The target is the TrpR like protein YerC/YecD from Candidatus Berkelbacteria.

Target sequence: MRKIANRWDAEKMDSQFGVLVKLFSECREEKEHKALLSTLLTSSEKAAIAQRLEIIRRLKKGEIYADICLAMGVSSTTITRSLDLYHKNGEHNATFNKLLMDFKYEPRQPKIKSTYRDPQQQNTAGGVREFLRQEARIKKKSSN

Starting minibinder sequence: SDGLSDEEVYDLMKLAAARGSKFMTLAKRAKSPDDHDFYVRLTANSRRQAQALLNEYNRRRRAQ

Predicted complex (target, then binder):
């Protein structure tokens, strides 16, 4: 990302983002959305965006941090970072939440064995130790 | 398998507590009832996790 040096550069960047938004508004079919996203985003960027979306979806459905960490193999810090843009962009939240509430698609994936528990049960010694084991596993992967 | 040190457990407790404070602030600033309720729930869950992590830290320290 180029460093913004002055107000004119920031306004130019906002205008160019508006071009992208208008292109999405012209898309009518899934293949057009896929073409736009696949041409503009790296595999790493697509993965990060998809992960952020799924974390927010799970939080909105009432899943707690420990369950999301176990299900997605992510740290609690990653979950918090995924929310940073959500609350920073509060003017868009009502629209974003409406889109999530209206969204009926469930991706075809192997269902994770349900480990959802009452949040109070996740605060037991066993639940905390399971959470800590997952955090340790994530830390070890980061060191490799 | 590798576990987390006692200090790392305490650090996770501090992160959960800080997260709870952040969500409470966001709940107070929320512009819709839905976001308010969302952040209140996240606050409560974060504080409960912080307490559970503190309990585990204390259990480990007593076992030494």
């Amino acid at each position: 990302m180029r460093k913004i040096a002055n107000r004119w550069d920031a306004e130019k960047m906002d205008s160019q983002f508006g071009v992208l938004v208008k292109l999405f508004s012209e898309c009518r079919e899934e293949k057009e959305h896929k073409a736009l996203l696949s041409t503009l985003l790296t595999s790493s960027e697509k993965a990060a965006i998809a992960q952020r979306l799924e974390i927010i979806r799970r939080l909105k459905k009432g899943e707690i941090y420990a369950d999301i960490c176990l299900a997605m193999g992510v740290s609690s810090t990653t979950i918090t970072r995924s929310l940073d843009l959500y609350h920073k962009n509060g003017e868009h939240n009502a629209t974003f939440n409406k889109l999530l509430m209206d969204f009926k698609y469930e991706p075809r994936q192997p269902k994770i064995k349900s480990t959802y528990r009452d949040p109070q049960q996740q605060n037991t010694a066993g639940g905390v130790r399971e959470f800590l084991r997952q955090e340790a596993r994530i830390k070890k992967k980061s060191s490799n | 398998s590798d576990g987390l040190s006692d200090e790392e457990v305490y650090d996770l407790m501090k992160l959960a507590a800080a997260r709870g404070s952040k969500f409470m602030t966001l709940a107070k600033r929320a512009k819709s009832p839905d976001d308010h309720d969302f952040y209140v729930r996240l606050t409560a869950n974060s504080r409960r996790q912080a307490q559970a992590l503190l309990n585990e830290y204390n259990r480990r320290r007593r076992a030494q």

All structures and effects on binding described here are computational predictions, and none has been measured.

## Trial 1

Together, L26Y and F38Y are predicted to destabilize the complex, so the starting design remains the running best. In that design, L26 on binder helix 1 rests against target H87, and F38 on helix 2 sits among target L59, K60, L83 and Y86. The variant cannot be placed reliably on the target. An added hydroxyl may suit the largely nonpolar site around binder F38 poorly, although either replacement could be responsible.

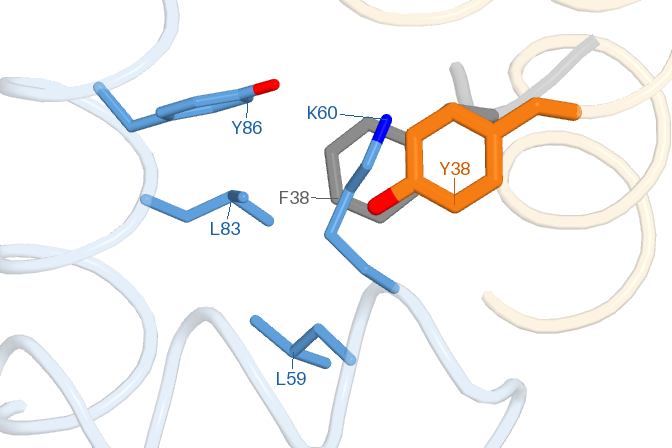
F38Y is shown with target L59, K60, L83 and Y86, with the old side chain in gray, the new one in orange and target residues in blue. Only one of the repeated predictions is pictured each time, with dashes for its possible hydrogen bonds; the text follows the consensus of the predictions, so the two can differ.

## Trial 2

The binder bearing D2E and E56M is predicted to perform like the running best and is not carried forward. Binder loop position 2 loses its salt bridge to target K140. On helix 2, M56 gives up the salt bridge to target R129 but lies against target A125 and V128. Neither charge pair appears essential, though the new nonpolar contact may offset a loss.

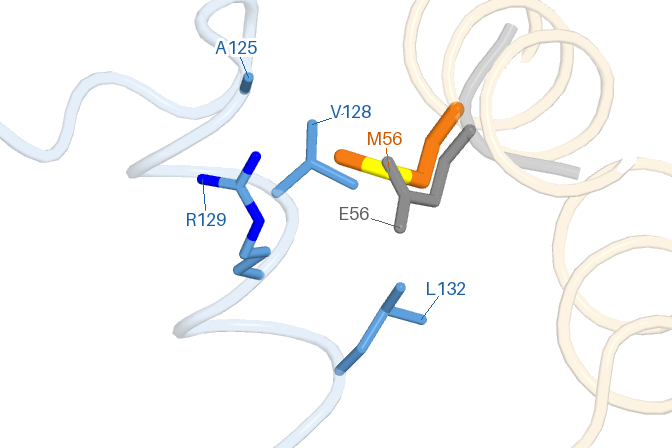
E56M is shown with target A125, V128, R129 and L132.

## Trial 3

The combination of L15M, F38N, R48Y and L53R is computed to be strongly unfavorable for binding. Binder L15 and R48 only graze the target beforehand, whereas F38 occupies its nonpolar site and L53 meets target F131 and L132. No dependable bound arrangement emerges for the variant. Placing polar or charged groups at two hydrophobic contacts is a plausible cause.

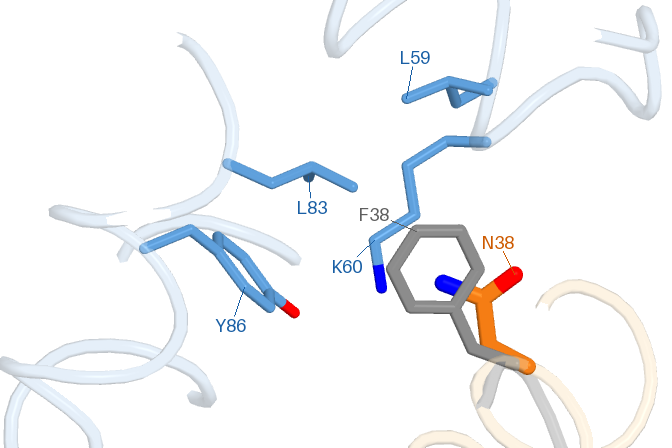
F38N is overlaid on the earlier design's pose, beside target L59, K60, L83 and Y86.

## Trial 4

The variant with L4F, E8Y, F23I and Y39W shows reduced predicted binding. In the running best, binder L4 touches target L132 and A136, E8 pairs with target K139, F23 meets target L83, and Y39 meets target Y86. Tyrosine cannot preserve the salt bridge, and the other replacements reshape packing surfaces. The variant's placement is too uncertain to show which change matters.

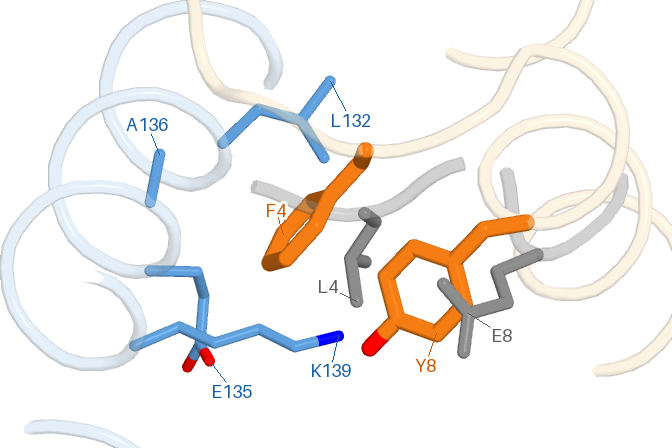
L4F and E8Y are shown with target L132, E135, A136 and K139.

## Trial 5

D34E with Q49E, both on helix 2, is expected to improve binding, and this variant becomes the running best. Binder Q49 lies against target F131, whereas E49 contacts target I64, Y65 and Y116 and hydrogen bonds to the backbone of Y65 and A66. A carboxylate is well suited to the exposed backbone amides at the start of a helix. Binder position 34 has no stable contact before or after, which suggests, without isolating it, that E49 supplies the gain. Elsewhere, binder D35 loses a hydrogen bond to target N93, and binder Y39 loses its packing with target Y86.

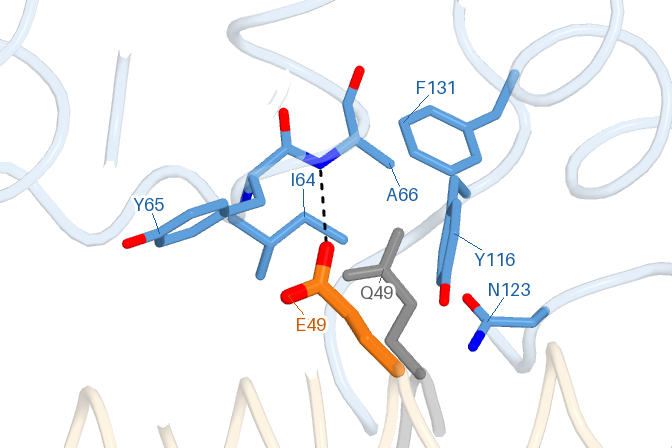
Q49E is shown with target I64, Y65, A66, Y116 and F131.

## Trial 6

F38R with R41A is predicted to destabilize the complex greatly. On helix 2, the replacements remove the ring lodged among target L59, K60, L83 and Y86, and the arginine that hydrogen bonds to the target K60 backbone. The new contacts cannot be assigned, but burying a charge among leucines and beside a lysine is likely to be costly.

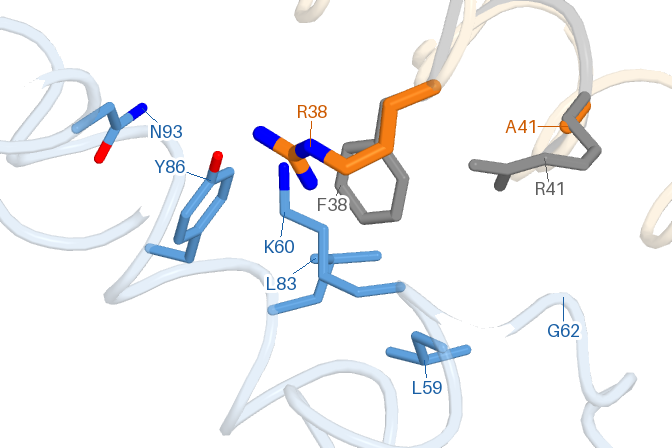
F38R and R41A are overlaid on the earlier design's pose, near target L59, K60, L83 and Y86.

## Trial 7

The binder bearing R19D and R48K is predicted to fall far short of the running best. Beforehand, binder R19 leans on target Y65, while binder R48 hydrogen bonds to the target R117 backbone and touches P119. Aspartate shortens the first side chain and reverses its charge, and lysine keeps the second's charge without the flat guanidinium group. Either could matter, as the variant has no well-defined position on the target.

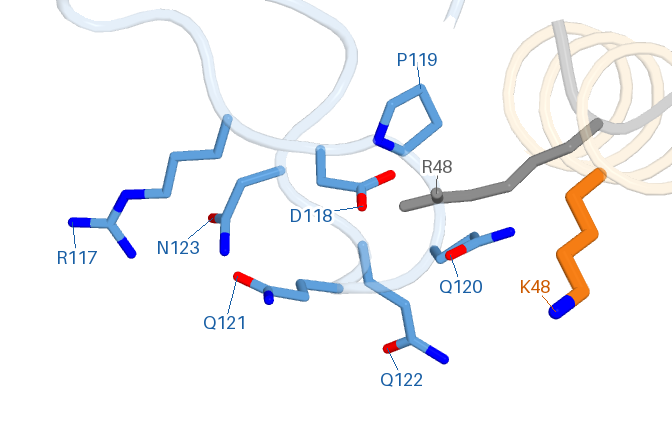
R48K is shown with the target segment from R117 to N123.

## Trial 8

R41N with E56K is computed to be highly unfavorable for binding. Binder R41 originally reaches the target K60 backbone, and binder E56 touches target V128 and pairs with R129. The variant's geometry is unresolved. Since methionine at position 56 is tolerated in trial 2, repulsion from target R129 or the shorter reach of binder N41 is a likelier explanation than the missing salt bridge alone.

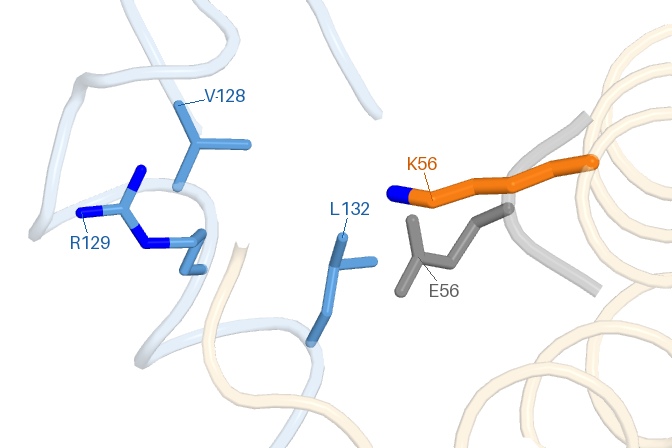
E56K is shown with target V128, R129 and L132.

## Trial 9

The variant with L4E and F23W shows weaker modelled binding. Binder E4 retains the loop's contacts with target L132 and A136 and adds a hydrogen bond to the A136 backbone. On helix 1, W23 still meets target L83. These contacts do not explain the decline, although a charge beside nonpolar residues or the bulk of tryptophan could contribute.

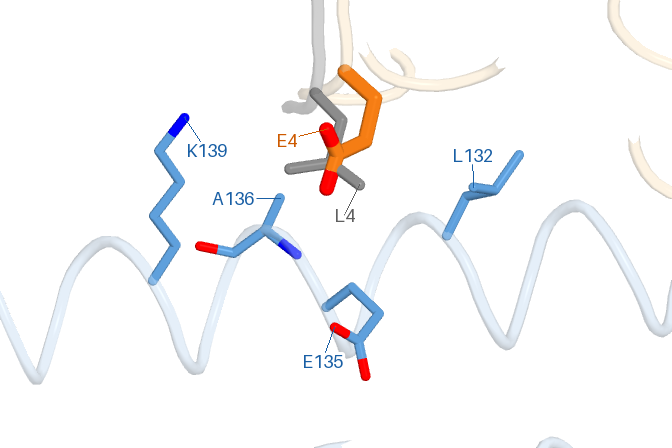
L4E is shown with target L132, E135, A136 and K139.

## Trial 10

K22R, F38R, R41A and R48N together are expected to impair binding severely. They alter the binder's salt bridge to target D84, its ring beside target L59 and Y86, and its hydrogen bonds to the backbone of target K60 and R117. No trustworthy complex results. F38R and R41A already produce a large loss in trial 6, so little can be inferred about the other two replacements.

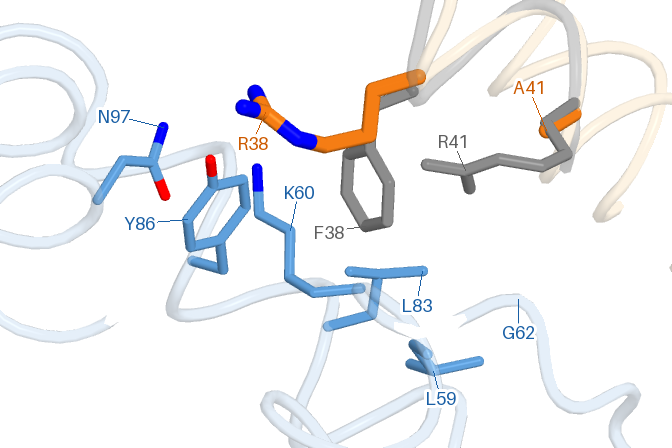
F38R and R41A are superimposed on the earlier design's pose, with target L59, K60, L83, Y86 and N97.

## Trial 11

The predicted outcome of K22Y, D35P, L42N and R48L is a less stable complex. In the running best, binder D35 pairs with target K60 and hydrogen bonds to Y86 and N97. Binder K22, L42 and R48 engage target D84, L83 and the R117 backbone, respectively. Each replacement removes the chemistry behind those contacts, and proline may also disturb helix 2. The variant docks too ambiguously to separate these effects.

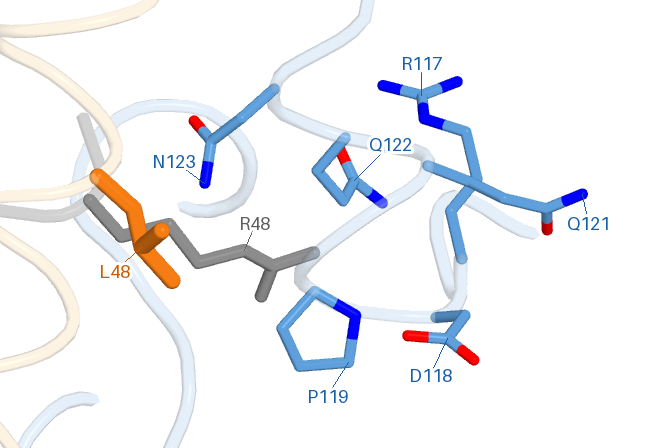
R48L is shown with target R117, D118, P119 and N123.

## Trial 12

The binder bearing G3S and L26Q roughly matches the running best in predicted binding and is not retained. Binder loop position 3 only brushes target A136 in either form, and Q26 still rests on target H87, suggesting that this contact tolerates a polar side chain. Binder L4 meanwhile exchanges target L132 for E135.

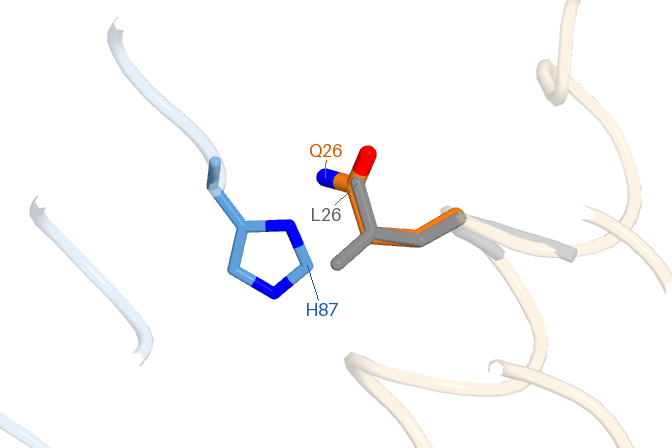
L26Q is shown with target H87.

## Trial 13

K22R with F23L is computed to be strongly favorable for binding, and both helix 1 replacements enter the running best. Binder R22 keeps the salt bridge to target D84, while L23 makes only marginal contact with target L83, where phenylalanine packs more fully. Binder E34 now touches and hydrogen bonds to target N97, and binder L4 gains target E135. Binder D35, L53 and E56 lose contacts with target K60, F131 and V128, respectively. A smaller residue at position 23 may let the helices settle differently, or arginine may pair better with aspartate, but the local contacts do not account for so large a gain.

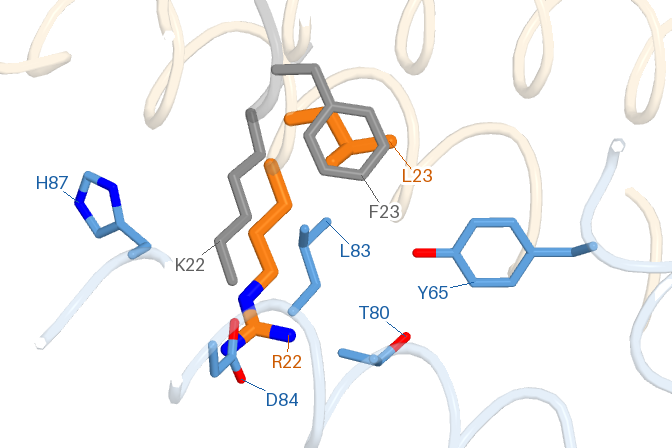
K22R and F23L are shown with target Y65, T80, L83, D84 and H87.

## Trial 14

The variant with L4F, K31Q, Y39H and R48M shows sharply reduced predicted binding. In the running best, binder Y39 lies against target L83, Y86 and H87 and hydrogen bonds to H87, while binder loop residue K31 touches target G90 and pairs with E91. Binder L4 meets target L132, E135 and A136, and binder R48 scarcely reaches the target. Losing the tyrosine and lysine contacts is a reasonable explanation, but there is no reliable structure to check it against.

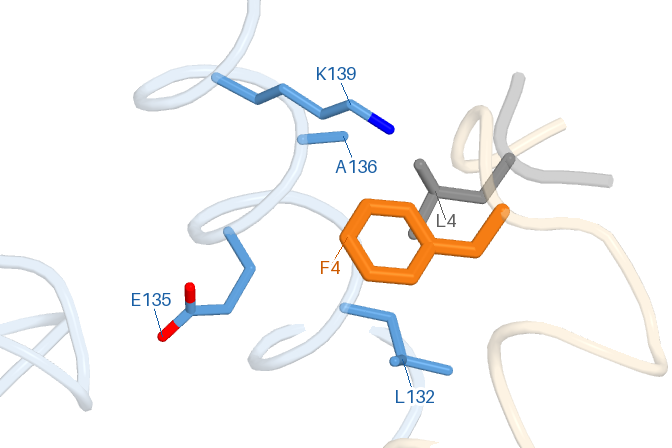
L4F is shown with target L132, E135, A136 and K139.

## Trial 15

E34D with F38V is expected to weaken binding greatly. Both shorten side chains on helix 2. Binder D34 fails to hold the glutamate's contact with target N97, and V38 only skims target L59 and K60, no longer reaching L83 or Y86. Several other contacts rearrange. Hydrophobicity without sufficient size seems inadequate at position 38, although the lost hydrogen bond may share responsibility.

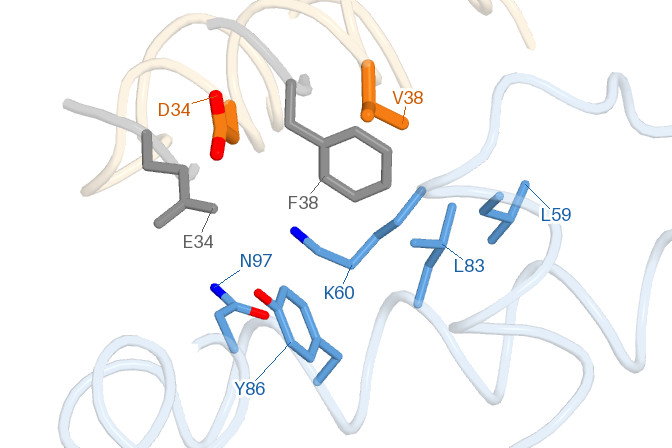
F38V and E34D are shown with target L59, K60, L83, Y86 and N97.

## Trial 16

L4A with E56P destabilizes the modelled complex. Of the leucine's contacts with target L132, E135 and A136, alanine keeps only a faint one with L132. Proline removes the salt bridge to target R129 and may distort helix 2. The binder also shifts, losing contacts that include its E8 salt bridge to target K139 and its E49 packing against target Y65.

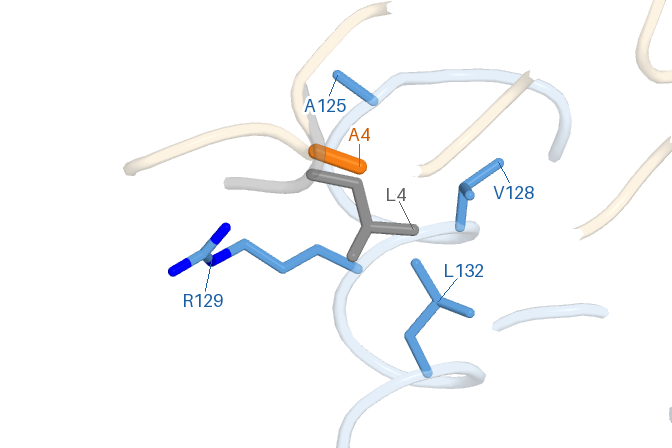
L4A is shown with target A125, V128, R129 and L132, with the old binder overlaid on the new pose.

## Trial 17

The binder bearing A44G and E49Q is predicted to underperform the running best by a wide margin. Restoring glutamine removes the hydrogen bonds to the backbone of target Y65 and A66 and the packing with I64, Y65 and V128, leaving glancing contacts with A66 and F131. This agrees with the role inferred for the carboxylate in trial 5. Binder position 44 has no persistent target contact, but glycine there could also weaken helix 2.

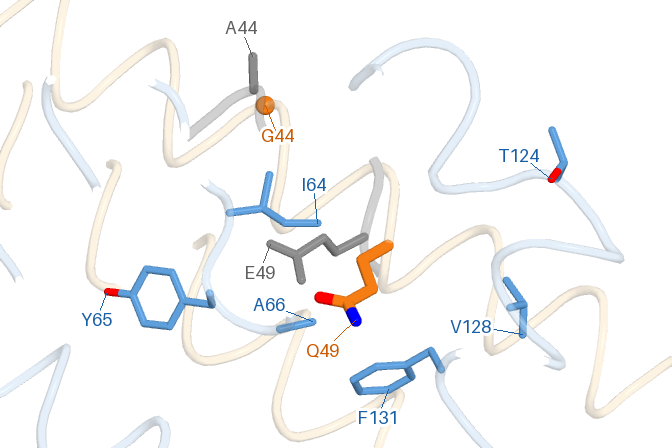
E49Q and A44G are shown with target I64, Y65, A66, V128 and F131.

## Trial 18

The combination of L4Y, L12Y, G20A and R29N is computed to be favorable for binding and becomes the running best. On helix 1, Y12 turns light contacts with target F131 and L132 into full packing, and also touches and hydrogen bonds to target E135. Binder Y4 keeps target L132 and A136 and trades E135 for R133. Binder A20, like the glycine, has no stable contact but may steady the helix, and position 29 remains at the fringe of target H87. The tyrosines plausibly cover this target helix better, although neither is tested alone.

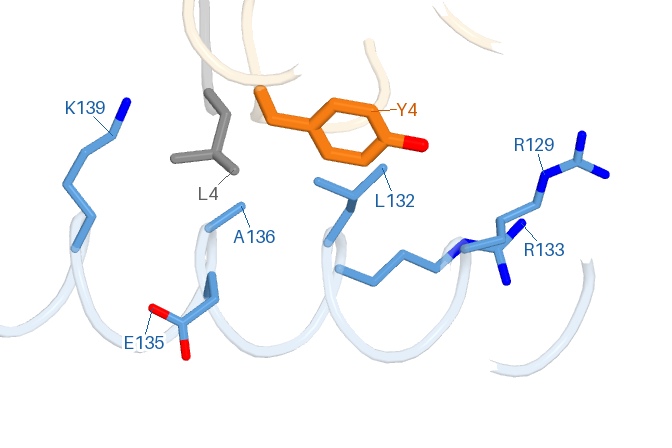
L4Y is shown with target L132, R133, E135 and A136.

## Final design and target preferences

The best design overall comes from trial 18, and its predicted binding is far better than that of the starting design. It carries L4Y, L12Y, G20A, K22R, F23L, R29N, D34E and Q49E.

Final sequence: SDGYSDEEVYDYMKLAAARASRLMTLAKNAKSPEDHDFYVRLTANSRREAQALLNEYNRRRRAQ

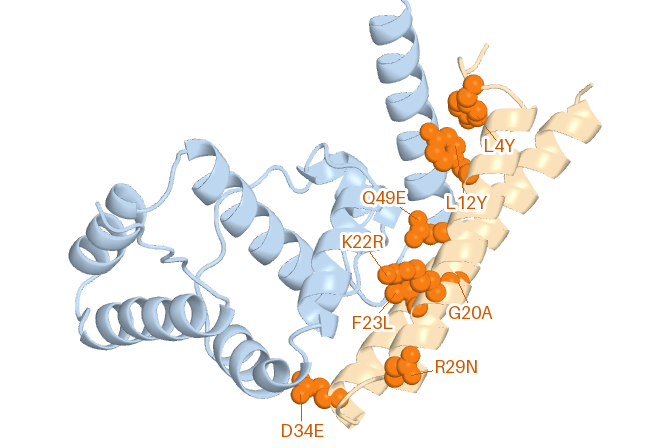
The final complex is shown with the target in pale blue, the binder in pale orange and side chains that differ from the start as orange spheres.

Because every trial combines replacements, preferences at single positions are inferences. The predictions favor phenylalanine at binder position 38, among target L59, K60, L83 and Y86, with binder L26, Y39 and L42 extending that patch. They also favor glutamate at position 49, facing the backbone of target Y65 and A66. Along the target helix spanning V128 to A136, they favor tyrosines at binder positions 4 and 12, alongside nonpolar V9, A52 and L53. Around these patches, the preferred design pairs binder R22 with target D84, has leucine at neighboring position 23, and uses binder E34 and D35 to hydrogen bond to target N97, Y86 and N93.

The predictions disfavor variants with a small, polar or charged residue at binder position 38, or with glutamine at 49. Variants that shorten R41, put alanine or glutamate at position 4, place lysine opposite target R129, or introduce proline or glycine into helix 2 also fare worse in the combinations tried.